# Fitting a nanobody to peptidyl-tRNA hydrolase

An isoleucine on one strand of this eukaryotic peptidyl-tRNA hydrolase offers a binder two things at once: a backbone to hydrogen-bond with and a nonpolar side chain to lean against. Our binder is a nanobody, numbered sequentially along its chain, whose three binding loops are CDR1, CDR2 and CDR3.

Target: MQENTIVQYILINKEILDKKWPLGSIIAQACHACIAVIAENIDDQIVKEYISAEKINNMHKIILKVDDSNELKKLSSVLDKESLKYKIWIEYPENVLSAVAIKPYYKDTVKDYFKKYQLLRKL

Starting nanobody: EVQLVESGGGLVQPGGSLTLSCAASGFTVSNADTAWYRQAPGKKRELVAGIRIFGNTKYMDSVKGRFTISRDNAKNSVYLQMNSLRAEDTAVYYCATNLGGTSSLNNPFFPLWGQGTLVTVSS

Backbone model:
């Protein structure tokens, strides 16, 4: 069962890091995008498993950074082509593309789409 | 209050043109995905055209080259230019939005809808 790990990828737009947004605001962006993509896909079977009583304590996430809004757009084009579900969050009133959250998927089915992005290790 | 209001429907002869307007209030249209749907009597509602915050568009096959979706951020409105109208374009046209952020137009999630505007194409 470990090889069938369900993971949620989240990418933070490096622009909000470069603008020195407060840490709590940066964390909130990931939360917004993450919850939105779950809510928008609540009937999806992998989503149901990810948040099920059996798996709720093992909701694995991988948090990456993307260089800017243009690279975020390029990622969304790839996700669209591959029919992968995601949500790009826009933070009001700044009107910034702050984060993208991918719907939960089995890791091995999606990991190659994200291999070029670096982990968010420090702010 | 958050709403979408369609206008511009009416009676037009085959080969004619109409412009539909979708005025948004309570949110910023440039921060959201918006689409036009239509529903003919006895038919399922179908996606006609969509526009993302990035400006990229999607059209159903039967309207490509005849219909154009556009957005005017200053007027907080989205438009559907309909040219070369045919009898089969007769329907109630609705605009819909995700209210903020962006996802794929291939299977969009739109919680907010307008009341619709009737387009009749008849001799």

That isoleucine is the target's Ile88. At the start, CDR3 meets it, its neighbours Tyr86 and Lys87, and the helical Glu40. CDR2 reaches target residues including Lys73, Asp80 and Leu97, while CDR1 meets the target's Ile90 and Asn95.

Each effect reflects how a model rates a predicted interface, so structures and outcomes alike are computed, not measured. Every variant is compared with its parent sequence, the best design up to that point.

## Ile53Tyr

Would you estimate that Ile53Tyr strengthens, weakens or preserves binding? It weakens it greatly, by this estimate. In CDR2, Ile53 rests against the target's Ile90, but the tyrosine variant cannot be placed reliably. A larger ring with a polar tip may fit poorly at this nonpolar contact.

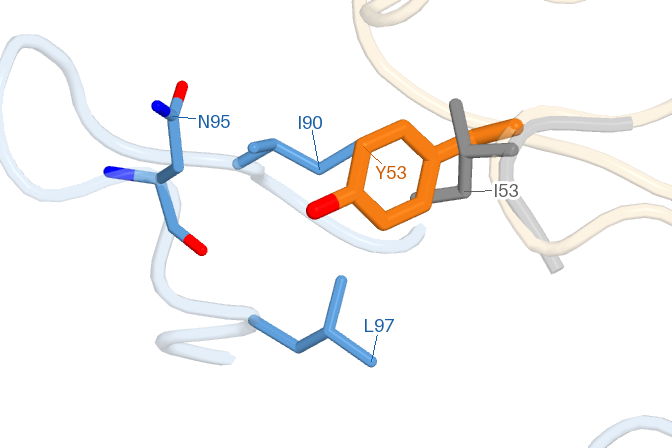
Ile53Tyr near the target's Ile90, Asn95 and Leu97, with the old side chain gray, the new one orange and target residues blue. Here and below, any dashes link polar atoms that lie close in one sampled model; a bond that most other predictions lack is treated as absent in the text.

## Phe54Asp

Does the Phe54Asp variant gain or lose affinity? It is predicted to lose a great deal. The CDR2 ring lies against the target's Lys73, Ile88 and Leu97, and with aspartate no dependable complex emerges. A possible attraction to the lysine seems a poor exchange for nonpolar packing.

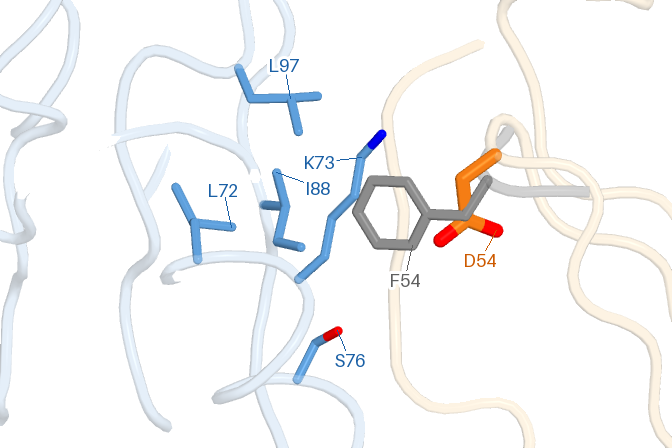
Phe54Asp among the target's Lys73, Ile88 and Leu97.

## Thr102Ser

In which direction, if any, does Thr102Ser move binding? Upward: modelled binding improves, and the replacement is carried forward. In CDR3, either residue touches the target's Ile88 and pairs with it backbone to backbone. New contacts appear elsewhere, with binder Ile53 against target Leu97 and binder Asn107 against target Lys85. Removing a methyl group may let the loops settle more closely.

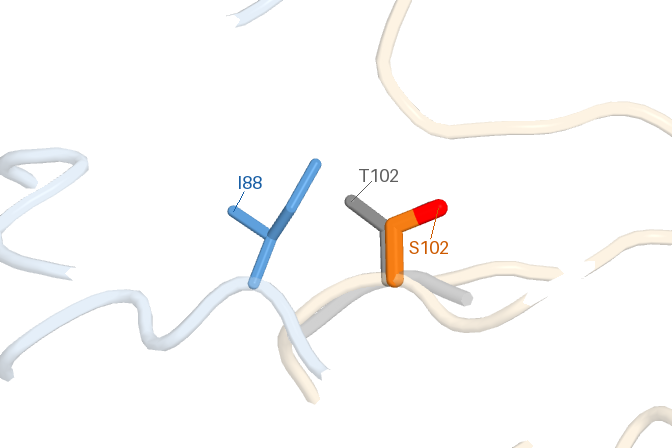
Thr102Ser beside the target's Ile88.

## Arg52Gln

What is the likely effect of Arg52Gln? A gain in predicted binding, so it joins the parent sequence. In CDR2, arginine forms a salt bridge with the target's Asp80 and a hydrogen bond to its Tyr86, whereas glutamine hydrogen-bonds to both. Binder Asn106 and Asn107 also gain backbone hydrogen bonds to target Lys85, although Asn107 gives up its packing there. The shorter, neutral side chain may allow a better overall fit.

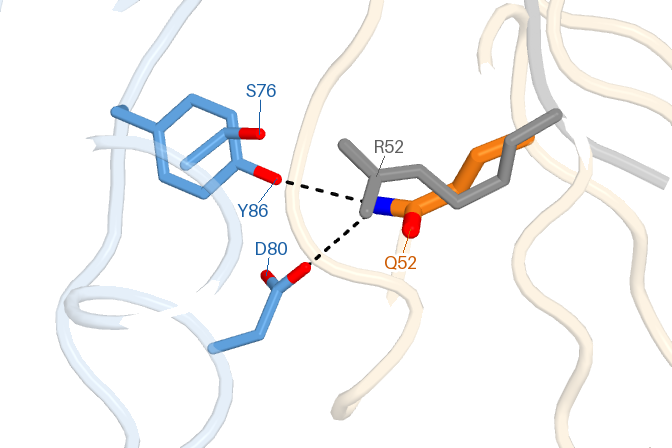
Arg52Gln with the target's Ser76, Asp80 and Tyr86.

## Ser104Tyr

True or false: would Ser104Tyr boost affinity? False; computed affinity goes down. Ser104 in CDR3 only grazes the surface, while tyrosine lies across the target's Asp80, Ser83, Lys85 and Tyr86 and hydrogen-bonds to Ser83. Binder Asn56 also gains a hydrogen bond to target Ser77.

However, binder Asn31 and Phe54 lose their packing against target Ile90 and Ile88 respectively, and binder Asn106 loses its bond to Lys85. Making room for the ring appears to cost more than it brings.

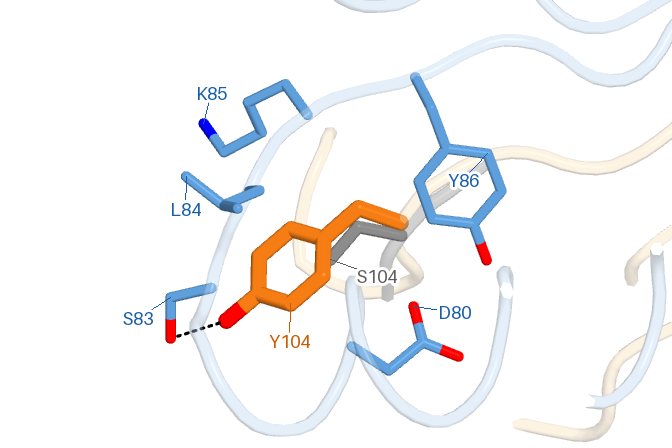
Ser104Tyr near the target's Asp80, Ser83, Lys85 and Tyr86.

## Asn31Leu

How is binding affected by Asn31Leu? Positively, in the prediction, and the parent sequence takes up the leucine. In CDR1, asparagine touches the target's Ile90 and hydrogen-bonds to its Asn95. Leucine gives up that bond and nestles against both residues, suggesting that nonpolar contact is worth more here.

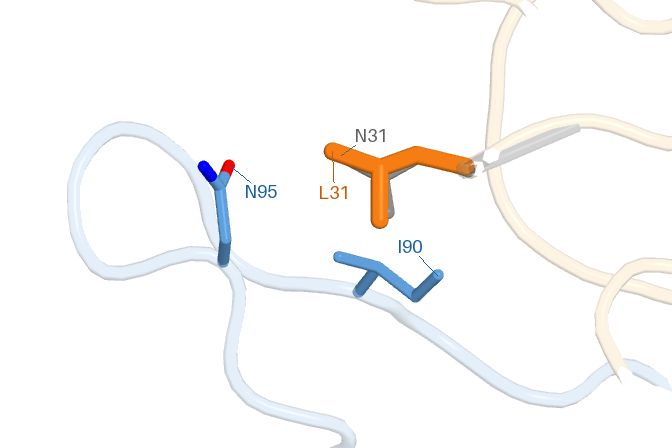
Asn31Leu beside the target's Ile90 and Asn95.

## Phe109Arg

Is your best guess that Phe109Arg strengthens, weakens or preserves binding? The computed estimate is that it weakens it. Both side chains at this CDR3 position lean on the target's Glu40, yet arginine forms no salt bridge with it. The contacts do not explain the loss, though an aromatic ring may support the loop better.

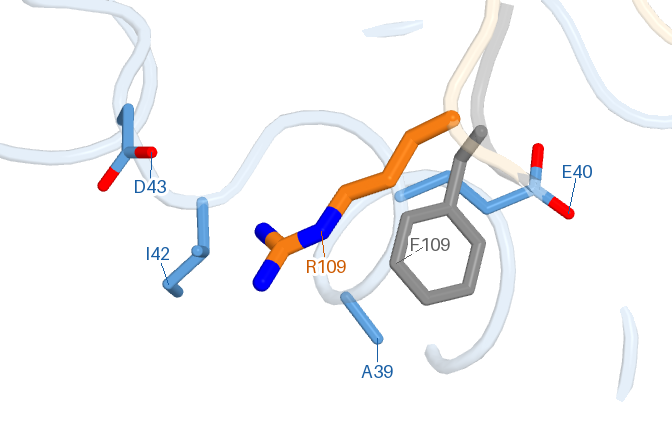
Phe109Arg near the target's Ala39, Glu40, Ile42 and Asp43.

## Ser104Ile

Is affinity gained or lost with Ser104Ile? Predicted affinity falls sharply. Serine's light touch gives way to no consistent contact. Binder Asn98 gains hydrogen bonds to target Glu40 and Lys87, but binder Gly100, Ser103 and Asn106 lose theirs to target Lys87, Glu40 and Lys85 respectively. As with tyrosine, bulk here seems to disturb contacts elsewhere.

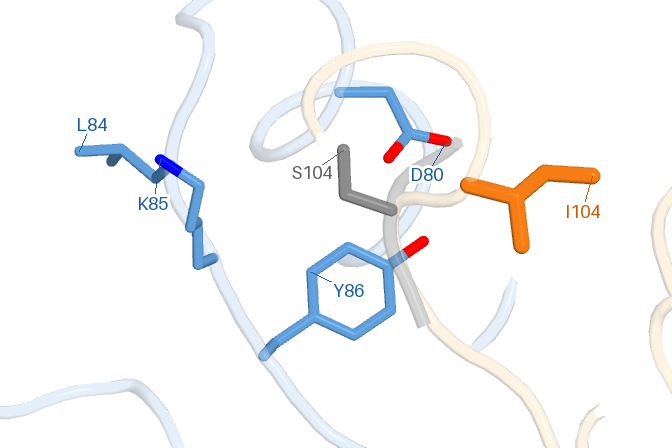
Ser104Ile with the target's Asp80, Leu84, Lys85 and Tyr86.

## Gln52Arg

Which way, if any, does binding move with Gln52Arg? Steeply downward, in the model. Arginine restores the salt bridge with target Asp80 and keeps the hydrogen bond to target Tyr86. Meanwhile, binder Ser103 loses its bond to the Tyr86 backbone, and binder Asn106 its bond to target Lys85. Arginine again seems to come at the expense of CDR3's fit.

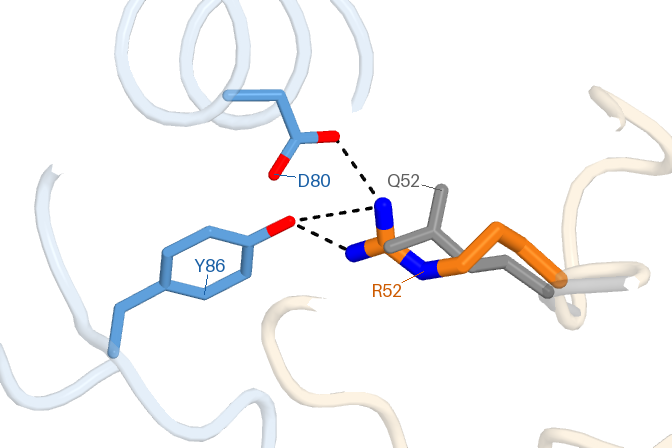
Gln52Arg beside the target's Asp80 and Tyr86.

## Gly101Pro

What would you expect from Gly101Pro? A large loss in predicted binding. Gly101 in CDR3 skims the target's Lys87, Ile88 and Ile90, and the proline variant finds no reliable placement. Proline restricts the backbone and adds bulk where the loop may need glycine's freedom or small size.

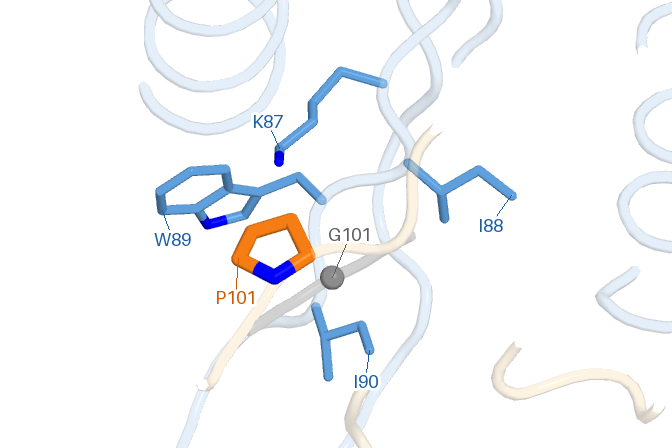
Gly101Pro near the target's Lys87, Ile88, Trp89 and Ile90.

## Gly101Ile

Is it true or false that Gly101Ile raises affinity? False; expected affinity drops a long way. Where glycine passes lightly along the target strand, isoleucine leaves the whole pose uncertain. Together with proline, this suggests too little room for a side chain, or a backbone shape that favors glycine.

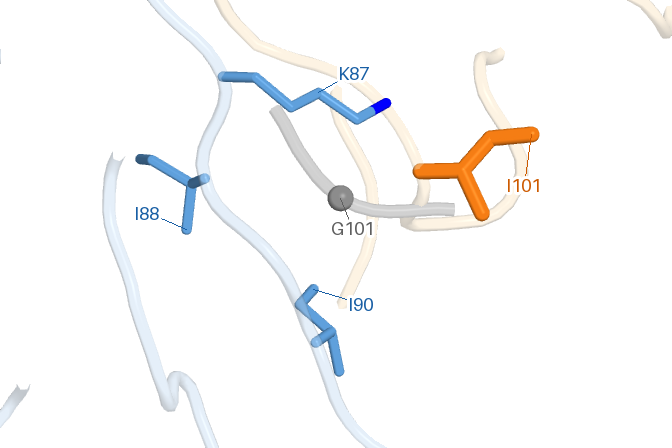
Gly101Ile with the target's Lys87, Ile88 and Ile90.

## Ser102Leu

How does binding respond to Ser102Leu? Negatively, as modelled. Leucine keeps serine's packing and backbone pairing with target Ile88 and adds contact with target Tyr86, but binder Ser103 loses its hydrogen bond to the Tyr86 backbone. Since serine outperforms both threonine and leucine, small size seems to suit this position.

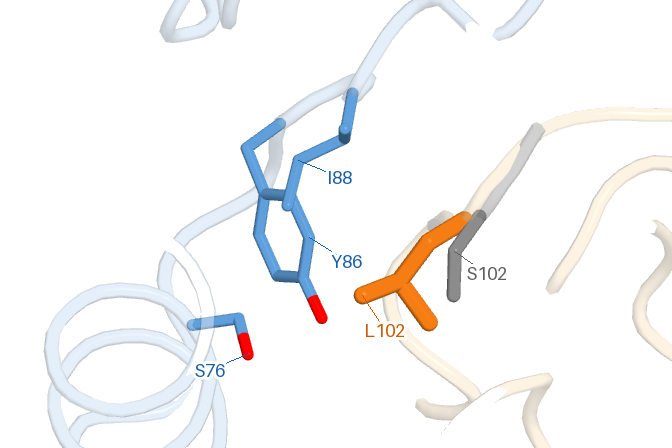
Ser102Leu among the target's Ser76, Tyr86 and Ile88.

## Asn98Ile

Does Asn98Ile strengthen, weaken or preserve binding? It weakens it markedly, by this estimate. Both residues at this CDR3 position hardly reach the target, yet the nanobody shifts. Binder Ser102 loses its backbone pairing with target Ile88, while binder Gln52 and Gly100 lose hydrogen bonds to target Tyr86 and Lys87. New contacts from binder Phe54, Asn56 and Leu99 apparently cannot compensate. Asparagine may help hold the loop's shape.

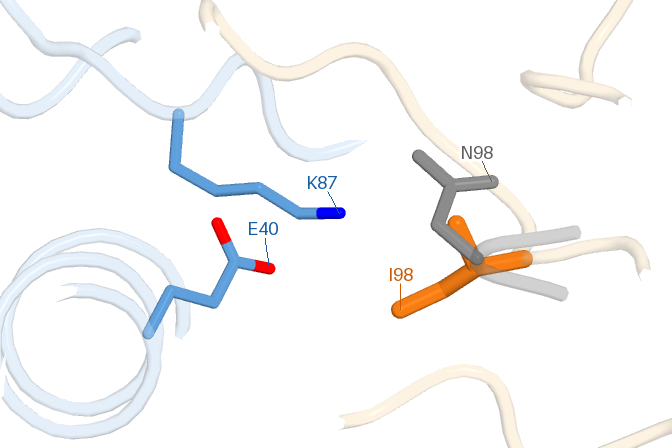
Asn98Ile near the target's Glu40 and Lys87.

## Leu31Glu

Would the Leu31Glu variant gain or lose affinity? It loses heavily in the prediction. Glutamate lies against the target's Ile90 and Asn95 just as leucine does, so the contacts alone give no reason. A plausible cost is partly burying a charge beside nonpolar Ile90.

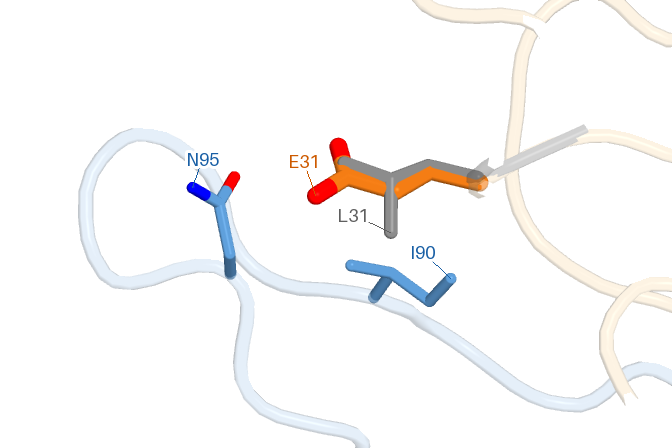
Leu31Glu beside the target's Ile90 and Asn95.

## Asn98Asp

For Asn98Asp, what is the direction of any change? Downward: computed binding deteriorates greatly. Asparagine only brushes target Lys87, whereas aspartate forms a salt bridge with it but also sits near the like charge of target Glu40. That repulsion may contribute. As with isoleucine here, binder Gly100 also loses its backbone hydrogen bond to Lys87.

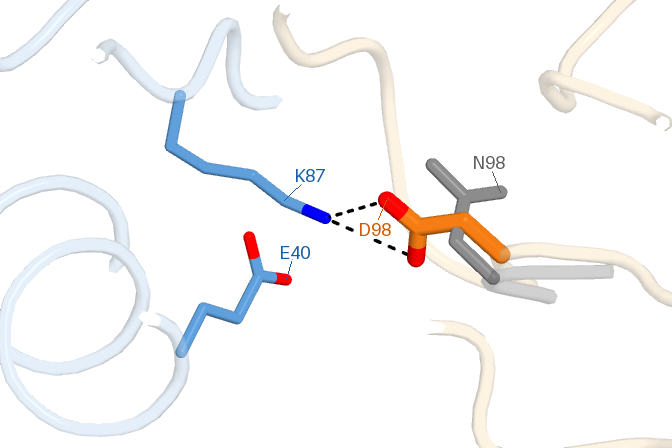
Asn98Asp with the target's Glu40 and Lys87.

## Phe109Trp

What is Phe109Trp likely to do? Likely nothing much to predicted binding, so the parent sequence keeps phenylalanine. Tryptophan rests against target Glu40 as the smaller ring does. Set beside the arginine variant, this suggests that aromatic character matters more than ring size.

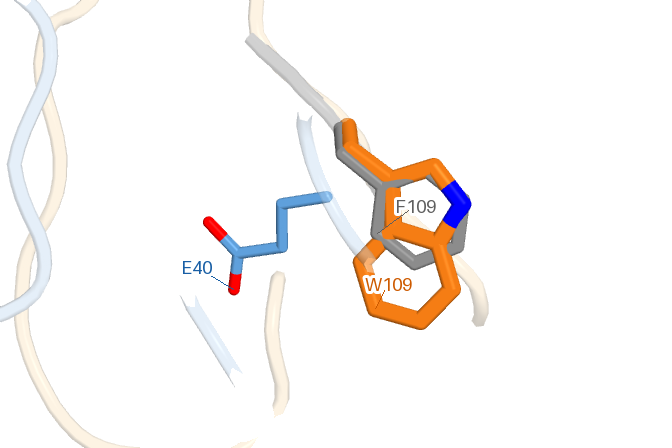
Phe109Trp beside the target's Glu40.

## Asn107Arg

True or false: does Asn107Arg increase affinity? False; modelled affinity stays about level, and asparagine is retained. This CDR3 position loses its backbone hydrogen bond to target Lys85, which arginine merely grazes. Binder Asn106 gains packing against the same lysine, perhaps offsetting the loss.

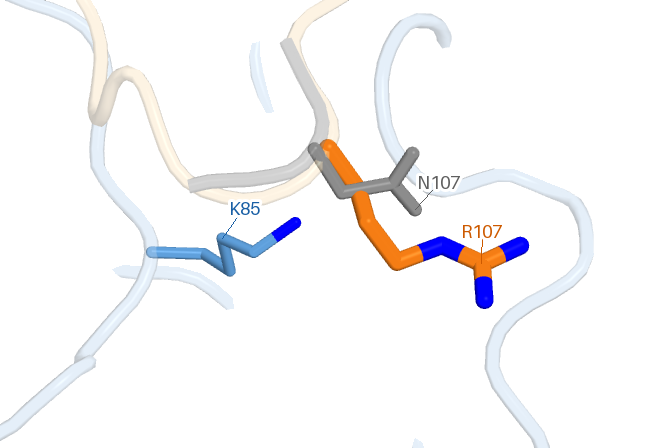
Asn107Arg near the target's Lys85.

## Phe54Asp in the current parent sequence

How is binding affected by Phe54Asp now? Very negatively, according to the prediction. In this parent sequence the ring contacts the target's Lys73 and Leu97, and aspartate again yields no trustworthy pose. The gains elsewhere do not appear to make the ring dispensable.

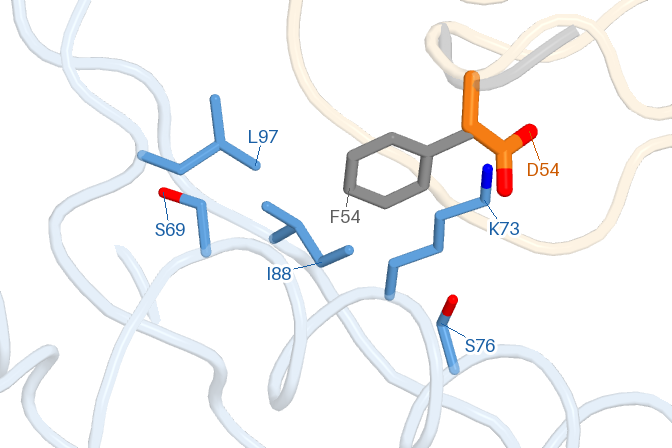
Phe54Asp laid onto the earlier design's pose, with the target's Lys73, Ile88 and Leu97.

## The resulting nanobody

The best design overall carries Asn31Leu, Arg52Gln and Thr102Ser. It is predicted to bind far better than the starting nanobody, and its interface is modelled with confidence.

Final sequence: EVQLVESGGGLVQPGGSLTLSCAASGFTVSLADTAWYRQAPGKKRELVAGIQIFGNTKYMDSVKGRFTISRDNAKNSVYLQMNSLRAEDTAVYYCATNLGGSSSLNNPFFPLWGQGTLVTVSS

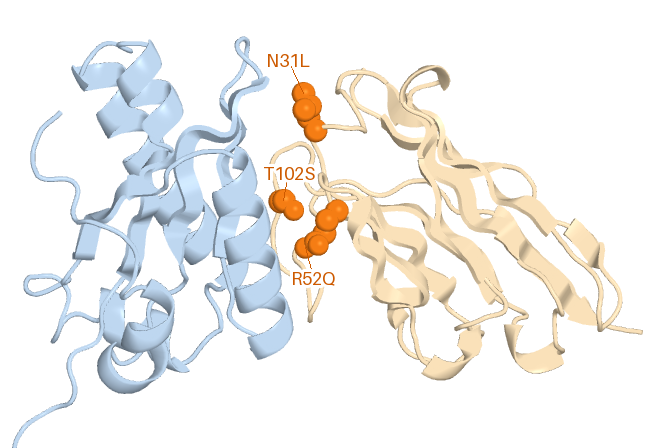
The whole final complex, with the target pale blue, the binder pale orange and the side chains that differ from the start as orange spheres.

## What this target wants from a binder

The predictions favor a CDR3 that hydrogen-bonds along the target strand. Binder Gly100 bonds to target Lys87, binder Ser102 to target Ile88, binder Ser103 to target Tyr86 and Glu40, and binder Asn106 and Asn107 to target Lys85. Much of this involves backbone, and small binder residues do best at the heart of the loop: glycine at 101 and serine at 102 and 104. Asparagine is preferred at 98, while 107 tolerates arginine.

Around that loop, the predictions favor nonpolar binder side chains: leucine at 31 against target Ile90, isoleucine at 53, and phenylalanine at 54 against target Lys73 and Leu97. Phenylalanine or tryptophan suits binder position 109 beside target Glu40, and neutral glutamine suits 52, where it bonds to target Asp80 and Tyr86.

They argue against negative charge at binder positions 31, 54 and 98, arginine at 52 and 109, tyrosine at 53, isoleucine at 98, and added bulk at 101, 102 and 104. In these models, a new salt bridge or extra packing is a poor trade when it costs CDR3 its hydrogen bonds along the strand.